How do you grip a helical surface where a small nonpolar patch lies among charged and polar side chains? A binder has to cover the patch without burying those neighbors unpartnered. That is the problem posed by this site on a two-component system sensor kinase from Gammaproteobacteria.

The target, possibly a single domain of the kinase: MRKLHASGYYALFVDTVPDDVKRLYTEAATSDFAALAQTAHRLKGVFAMLNLVPGKQLCETLEHLIREKDVPGIEKYISDIDSYVKSLL

The starting nanobody: EVQLVESGGGLVQAGGSLRLSCAASGFTFSDAFMGWYRQAPGKQRVVVASINDNGDTVYANSVKGRFTISRDNAKNTVYLQMNSLKPEDTAVYYCARVDVESPNGEISWGQGTQVTVSS

The predicted pose of the binder on its target:
């Protein structure tokens, strides 16, 4: 069982991460690659601070895909990040 | 070698203010993700605030509107301005550098500075 609820990090996660995931979807849908890169970069930092290594790695890959403007890859990795986040709630 | 040296902690009455400083060396500060964590007695260390290399900030809800993290890249220093302090803010405060480029997301810690808020 993932123990995010029992950790001291849960409040920061709940207050920030779901909103950033929603922002990723919106920015991808509008092809705002600059904002998308900024949101992915910020979210990577949040996952790193919370010791959520899988989330950090997903964001690293997403940042690469954004630099390449790989739209199908971007869509896949936002979905993977979203699924990972939901598994922690 | 990464070095983080906190200062500015102390005893303050509720409603008061403190400003913590963290002098950093041993890495490219302007590229770094920096944060403040705190550890209250008998509790685990938790994130208070962070600031990334672009200046984007994140705060725990318990401190939003009262605490402000900032950085001065010319001085290799990160700050935490703490206003409207409450007894619940009593903790050891740690400066941290978060290595977002390493596979394991290693965090480097300072020695900590005590903040005590009396009511």
């Amino acid at each position: 069982m993932r123990k995010l609820h029992a950790s001291g990090y849960y409040a920061l996660f709940v207050d920030t991460v779901p909103d950033d995931v929603k922002r990723l979807y919106t920015e991808a849908a509008t092809s705002d690659f600059a904002a998308l890169a900024q949101t992915a970069h910020r979210l990577k930092g949040v996952f790193a601070m919370l010791n959520l290594v899988p989330g950090k790695q997903l964001c690293e890959t997403l940042e690469h895909l954004i630099r390449e403007k790989d739209v199908p890859g971007i869509e896949k990795y936002i979905s993977d990040i979203d699924s990972y986040v939901k598994s922690l709630l | 070698e990464v070095q983080l040296v906190e200062s500015g902690g102390g005893l303050v009455q509720a409603g008061g203010s403190l400003r913590l400083s963290c002098a950093a060396s041993g890495f490219t500060f302007s590229d770094a993700f920096m944060g403040w964590y705190r550890q209250a007695p008998g509790k685990q260390r938790v994130v208070v605030a962070s600031i990334n290399d672009n200046g984007d900030t994140v705060y725990a809800n318990s401190v939003k509107g009262r605490f402000t993290i900032s950085r001065d890249n010319a001085k290799n220093t990160v700050y935490l301005q703490m206003n409207s302090l409450k007894p619940e803010d009593t903790a050891v405060y740690y400066c941290a550098r978060v290595d977002v480029e390493s596979p394991n997301g290693e965090i480097s810690w300072g020695q900590g500075t005590q903040v005590t808020v009396s009511s």

Numbering runs sequentially along each chain, not by an antibody scheme. The target's G45, V46, A48 and M49 form the patch, with H41, R42 and K44 alongside. Every structure here is modeled, and every verdict on binding is a prediction drawn from those models. Each mutant is built on, and compared with, the best design so far, called the working design.

## Mutant 1: V100->Q

The binder's V100, in CDR3, rests against target K44 and makes a backbone hydrogen bond to K56. With glutamine here, predicted affinity is far lower. No reliable pose emerges, so we can only suspect that a long polar side chain suits this spot poorly.

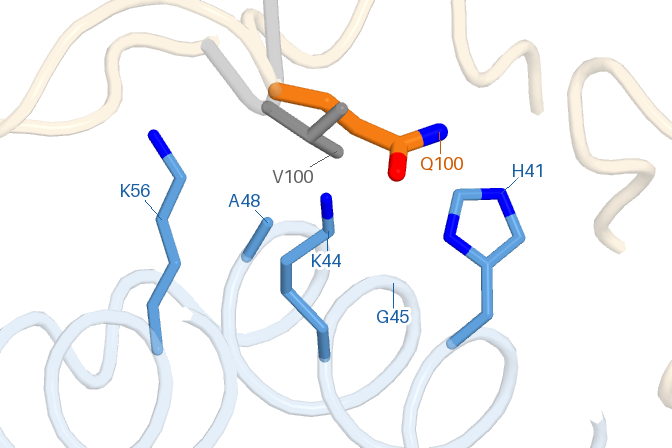
V100->Q near target K44 and K56, with the old side chain gray, the new one orange and the target blue. Dashes in these pictures mark polar contacts in a single prediction; the discussion ignores those that don't recur across predictions.

## Mutant 2: V58->W

In CDR2, V58 sits against the target's L12, R42 and V46. Tryptophan lowers predicted affinity. The ring meets target A11, L12 and T16 and hydrogen-bonds to D15, while binder N61 loses its hold on D15. The new contacts apparently fail to repay those given up.

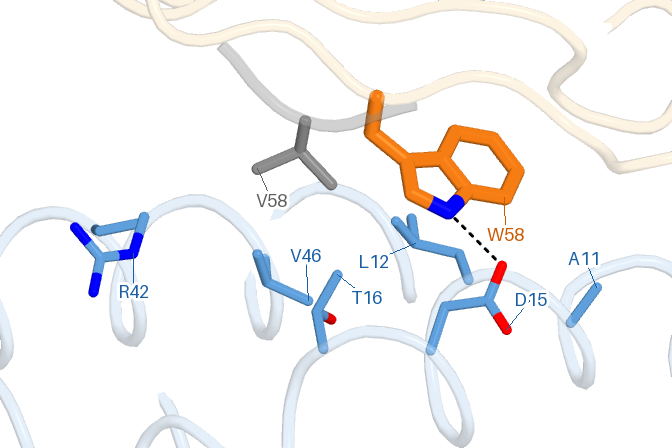
V58->W among target L12, D15, R42 and V46.

## Mutant 3: S50->M

The small CDR2 residue S50 touches target M49. Predicted affinity is higher with methionine, which joins the working design. M50 reaches target G45 as well as M49, and binder V98 also picks up M49. Better coverage of the nonpolar patch probably outweighs a lost backbone hydrogen bond from binder R45 to target Y9.

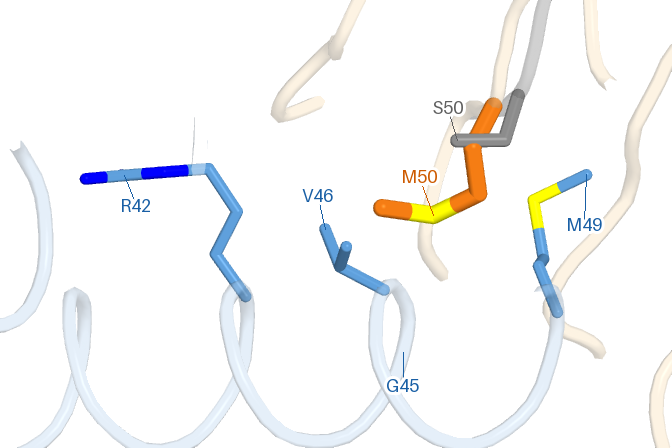
S50->M beside target G45 and M49.

## Mutant 4: M50->S, N52->L, V100->I

M50 covers target G45 and M49, its CDR2 neighbor N52 grazes H41 and R42, and V100 holds K44 and K56. Changing all three sends predicted affinity far lower, with no dependable pose. Undoing the helpful methionine plausibly contributes, but the effects cannot be separated.

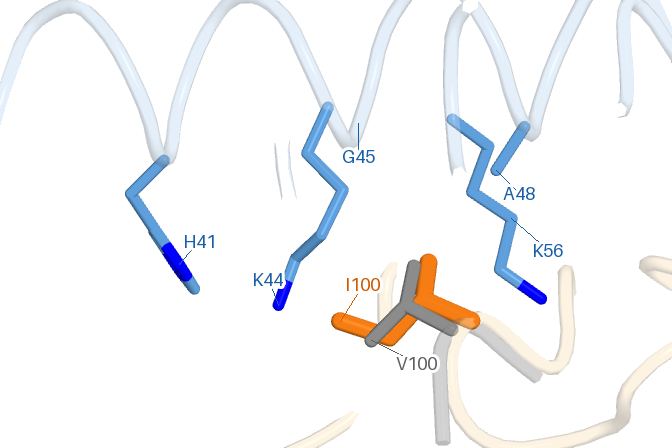
V100->I near target K44 and K56.

## Mutant 5: N52->F

Here only N52 changes, at its glancing contact with target H41 and R42. Predicted affinity comes out much lower. F52 lies against target R42 and V46, but binder M50 shifts from target G45 to V46, and binder V58 loses R42. The ring may unsettle its neighbors, at a cost that a new salt bridge between binder K64 and target D15 does not cover.

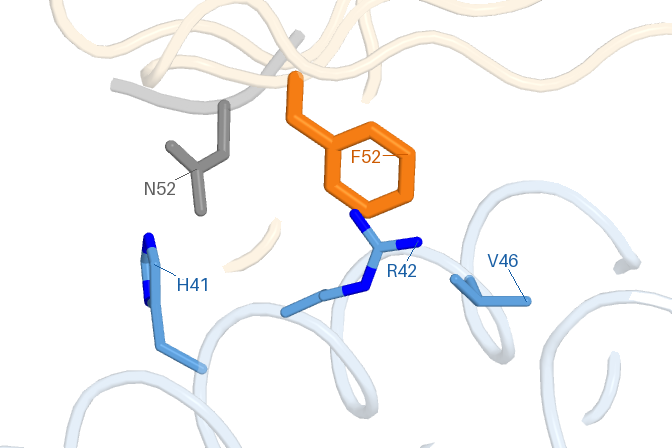
N52->F beside target H41, R42 and V46.

## Mutant 6: D53->Q, V58->E, P103->W

In CDR2, D53 hydrogen-bonds to target H41, and V58 touches T16, R42 and V46. In CDR3, P103 skims target V53, K56 and Q57. The combination has far lower predicted affinity and no trustworthy pose. Putting a charge into valine's packed position is one possible cause.

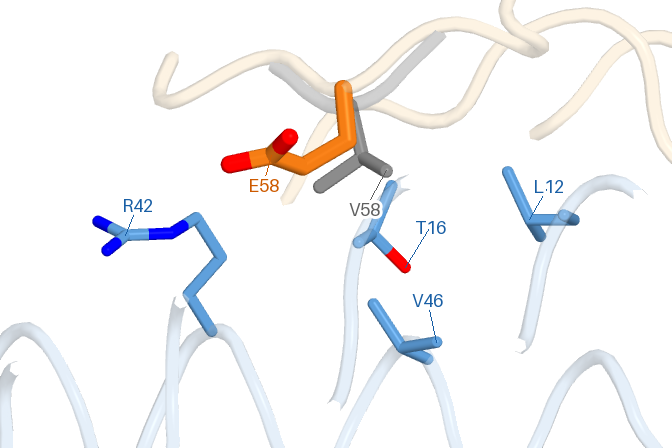
V58->E, laid onto the earlier design's pose, near target T16, R42 and V46.

## Mutant 7: F33->Y, N52->F, V100->F

F33 in CDR1 lies over target H41 and G45, N52 brushes H41 and R42, and V100 engages K44 and K56. Predicted affinity falls steeply. The model cannot place this binder with confidence, perhaps because three enlarged side chains crowd the same helix.

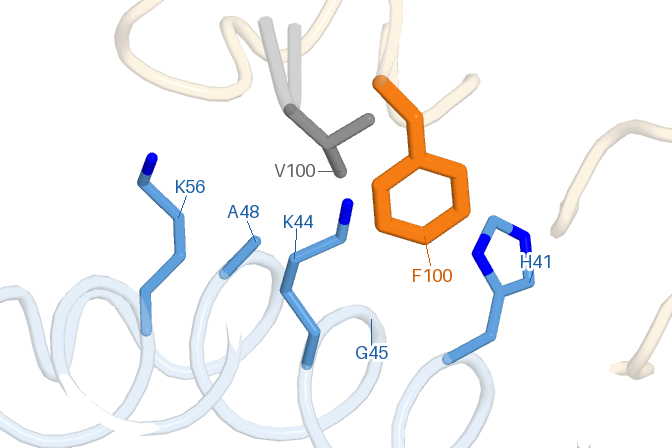
V100->F near target K44, A48 and K56.

## Mutant 8: M34->Y, E101->S, I107->F

Neither M34 in CDR1 nor E101 in CDR3 has a steady target contact, while CDR3's I107 touches target M49. Predicted affinity is higher, and all three mutations carry forward. F107 spans target M49 and N51, Y34 just reaches M49, and S101 still has no steady partner. The broader ring at 107 may cover the patch's edge better, though this mutant cannot assign credit.

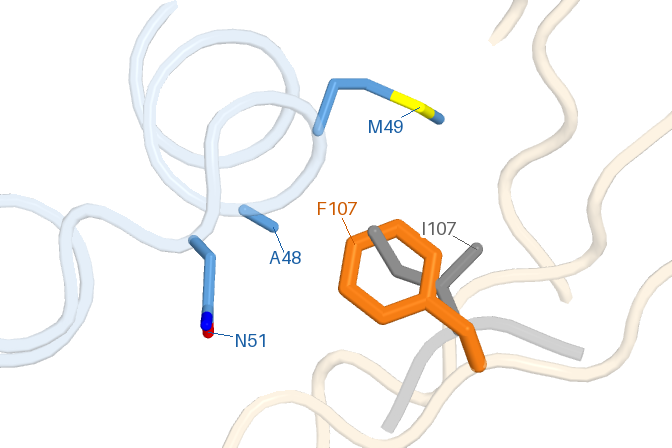
I107->F beside target A48, M49 and N51.

## Mutant 9: M50->F, N104->F, F107->W

M50 contacts target G45 and M49, F107 contacts M49 and N51, and CDR3's N104 lightly meets N51 and V53. With these larger aromatics, predicted affinity is far lower and the pose is uncertain. There may be too little room around target M49 for so much bulk.

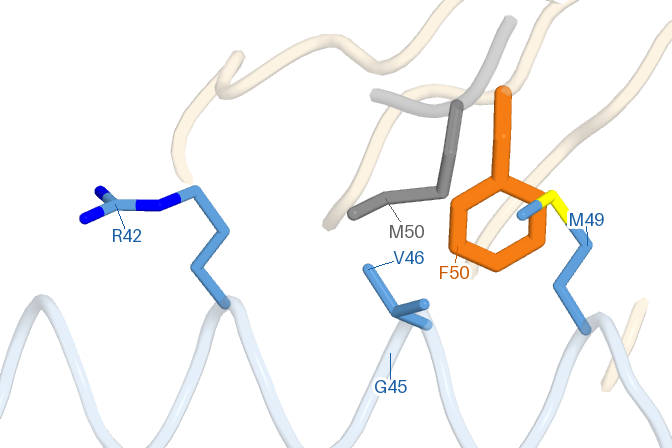
M50->F near target G45, V46 and M49.

## Mutant 10: P103->Q

P103 makes only faint contact with target V53, K56 and Q57. Replacing it lowers predicted affinity sharply. Glutamine keeps the same faint contacts, so they do not explain the result. Proline's rigid backbone may help hold CDR3 in shape.

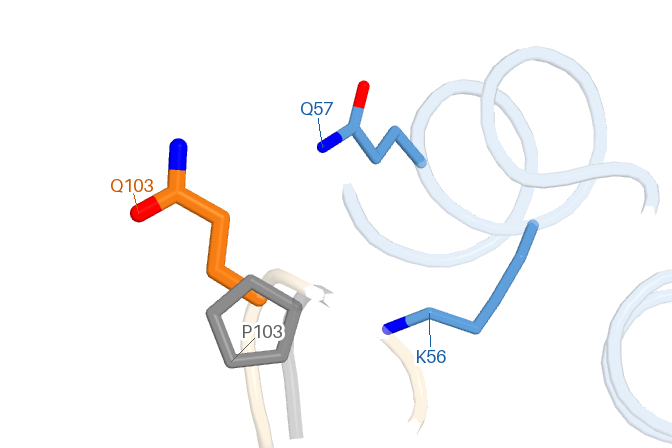
P103->Q beside target K56 and Q57.

## Mutant 11: Y34->N

Y34 sits at the fringe of target M49. Asparagine leaves predicted affinity much lower. It grazes M49 too, but the framework's V46 and V47 rearrange their contacts, and binder D56 loses a hydrogen bond to target Q38. Tyrosine may act indirectly, by supporting the binding face.

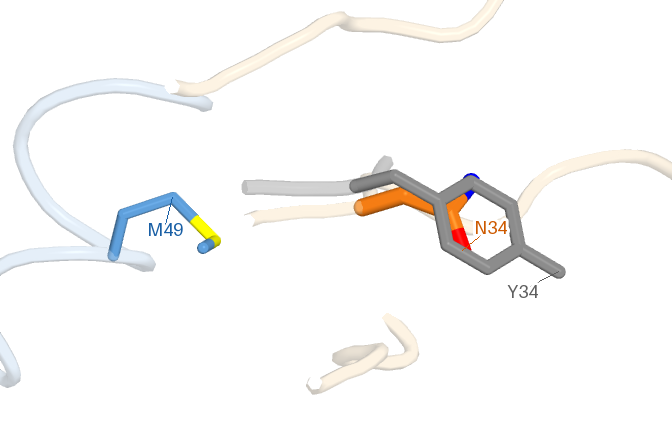
Y34->N near target M49.

## Mutant 12: N52->F

N52 still only brushes target H41 and R42, now in a binder carrying Y34, S101 and F107. This time phenylalanine gives higher predicted affinity and enters the working design. F52 covers target R42, G45 and V46, while binder F33 leaves H41 and gains A48 and M49.

Glycine has no side chain, so target G45 lets a ring lie close to the helix. F52 missed that contact in mutant 5, suggesting that the intervening mutations let it settle differently.

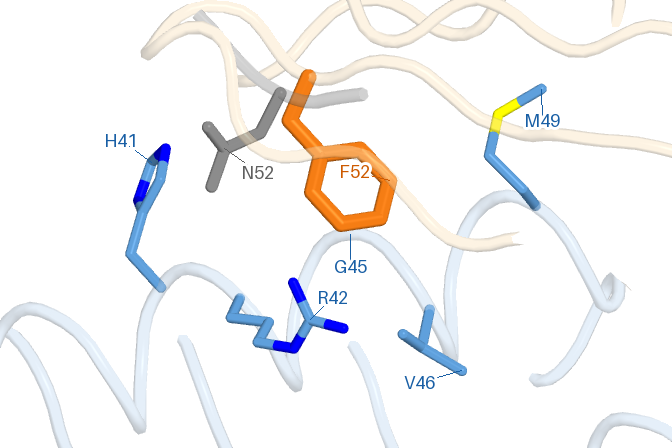
N52->F beside target R42, G45 and V46.

## Mutant 13: Y34->M

Y34, scarcely in contact with target M49, returns to the original methionine. Predicted affinity drops a long way. M34 touches the target just as lightly, but binder F33 slips from target K44 and A48 back to H41. This isolates the tyrosine's value, which likely lies in positioning its neighbors.

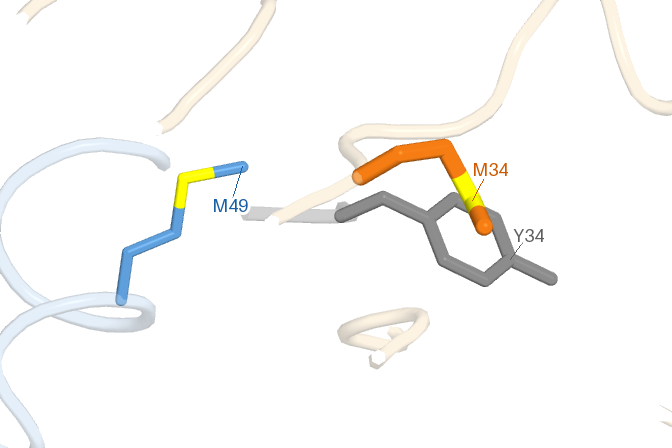
Y34->M near target M49.

## Mutant 14: Y34->M, V100->L, N104->D

Y34 and N104 graze target M49 and V53 respectively, while V100 now makes backbone hydrogen bonds to K44 and K56. The result is far lower predicted affinity. L100 touches target K44 without either bond, D104 skims V53 and K56, and binder F33 loses K44, A48 and M49. Removing the tyrosine could be enough to explain the fall.

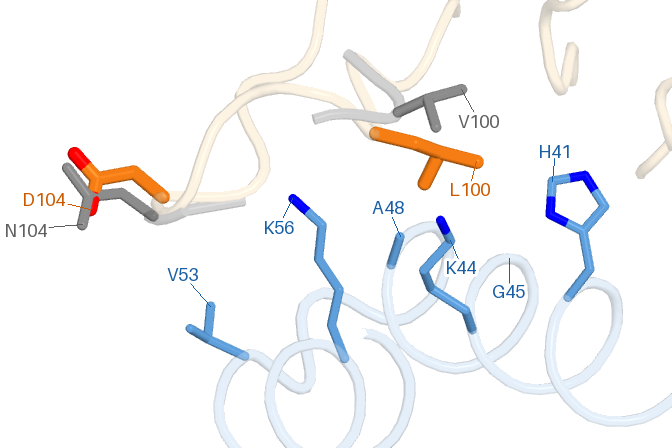
V100->L and N104->D near target K44, V53 and K56.

## Mutant 15: N54->H

N54 in CDR2 only just reaches target H41. Predicted affinity is essentially unchanged with histidine, so the working design keeps asparagine. H54 sits more firmly against target H41, but binder M50 loses target V46, which may make it an even trade.

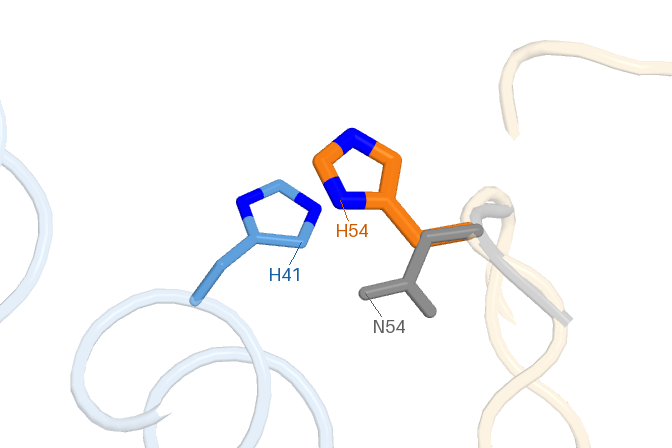
N54->H beside target H41.

## Mutant 16: Y34->M, V58->I, N104->D

V58 leans on target L12, while Y34 and N104 have their marginal contacts with M49 and V53. Predicted affinity is much lower for this trio. I58 adds target T16, D104 has no steady partner, and binder F33 again loses K44, A48 and M49. The recurring shift points toward the missing tyrosine, leaving isoleucine's own effect unknown.

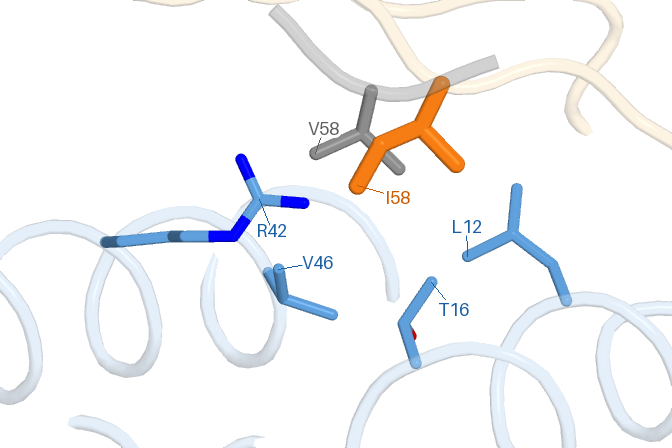
V58->I near target L12 and T16.

## Mutant 17: G35->W, P103->Y, N104->L

G35 in CDR1 hardly meets target M49, P103 makes a backbone hydrogen bond to Q57, and N104 brushes V53. Predicted affinity ends up far lower, with no convincing pose. Tryptophan may not fit where glycine sat, and replacing the proline was already costly in mutant 10.

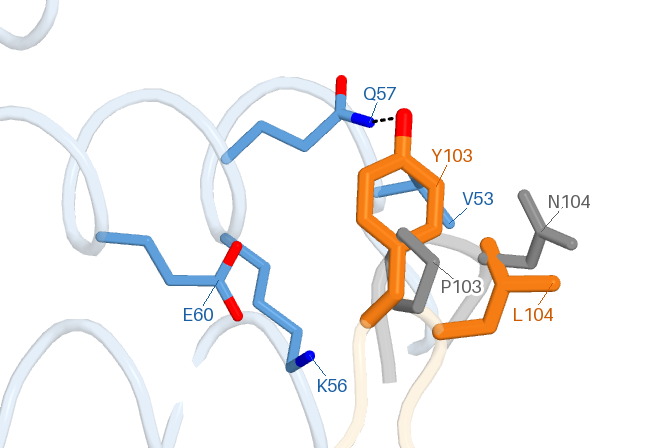
P103->Y and N104->L near target V53, K56 and Q57.

## Mutant 18: V100->T

Threonine resembles V100 in shape but swaps a methyl for a hydroxyl, right where the backbone bonds to target K44 and K56. Predicted affinity is far lower. T100 contacts target H41 instead, and both bonds disappear. Valine's nonpolar character, as well as its shape, seems to help seat this loop.

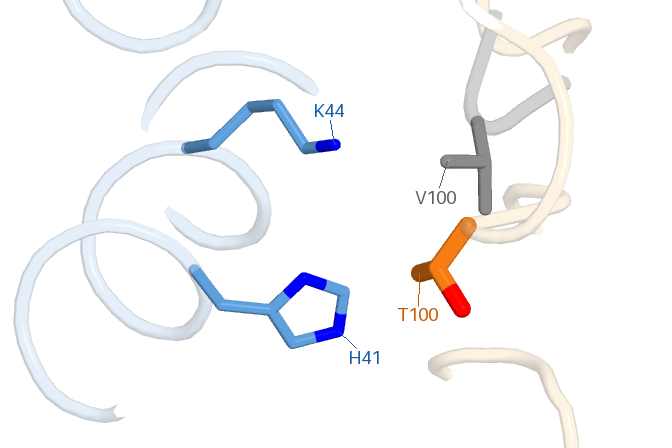
V100->T beside target H41 and K44.

## What this target wants

The best design is mutant 12, carrying M34->Y, S50->M, N52->F, E101->S and I107->F. Its predicted affinity is far higher than the starting nanobody's, and its interface is modeled with confidence.

Its sequence: EVQLVESGGGLVQAGGSLRLSCAASGFTFSDAFYGWYRQAPGKQRVVVAMIFDNGDTVYANSVKGRFTISRDNAKNTVYLQMNSLKPEDTAVYYCARVDVSSPNGEFSWGQGTQVTVSS

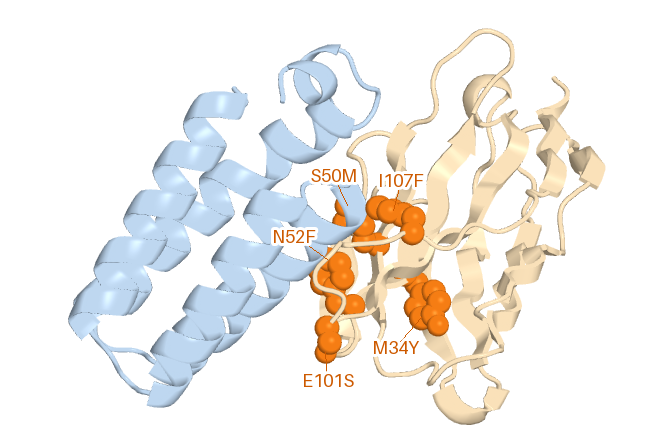
The final complex, with the target pale blue, the binder pale orange and side chains that differ from the start as orange spheres.

The predictions favor nonpolar coverage of the target's G45, V46, A48 and M49. The binder supplies a flexible methionine at 50, valine at 98 and phenylalanines at 33, 52 and 107, though F107 is never tested alone. Support matters too: tyrosine at 34 outperforms methionine and asparagine despite minimal target contact, and F52 helps only once Y34, S101 and F107 are in place.

Around the patch, the models favor hydrogen bonds, from binder D53 to target H41, from binder N61 to target D15, and from the CDR3 backbone to target K44, K56 and Q57. That loop fares best with valine at 100 and proline at 103.

The predictions argue against polar side chains at binder position 100, tryptophan at 58 and several bulky additions at once. An extra contact is no guarantee of higher predicted affinity, so check what the neighboring residues give up to make it.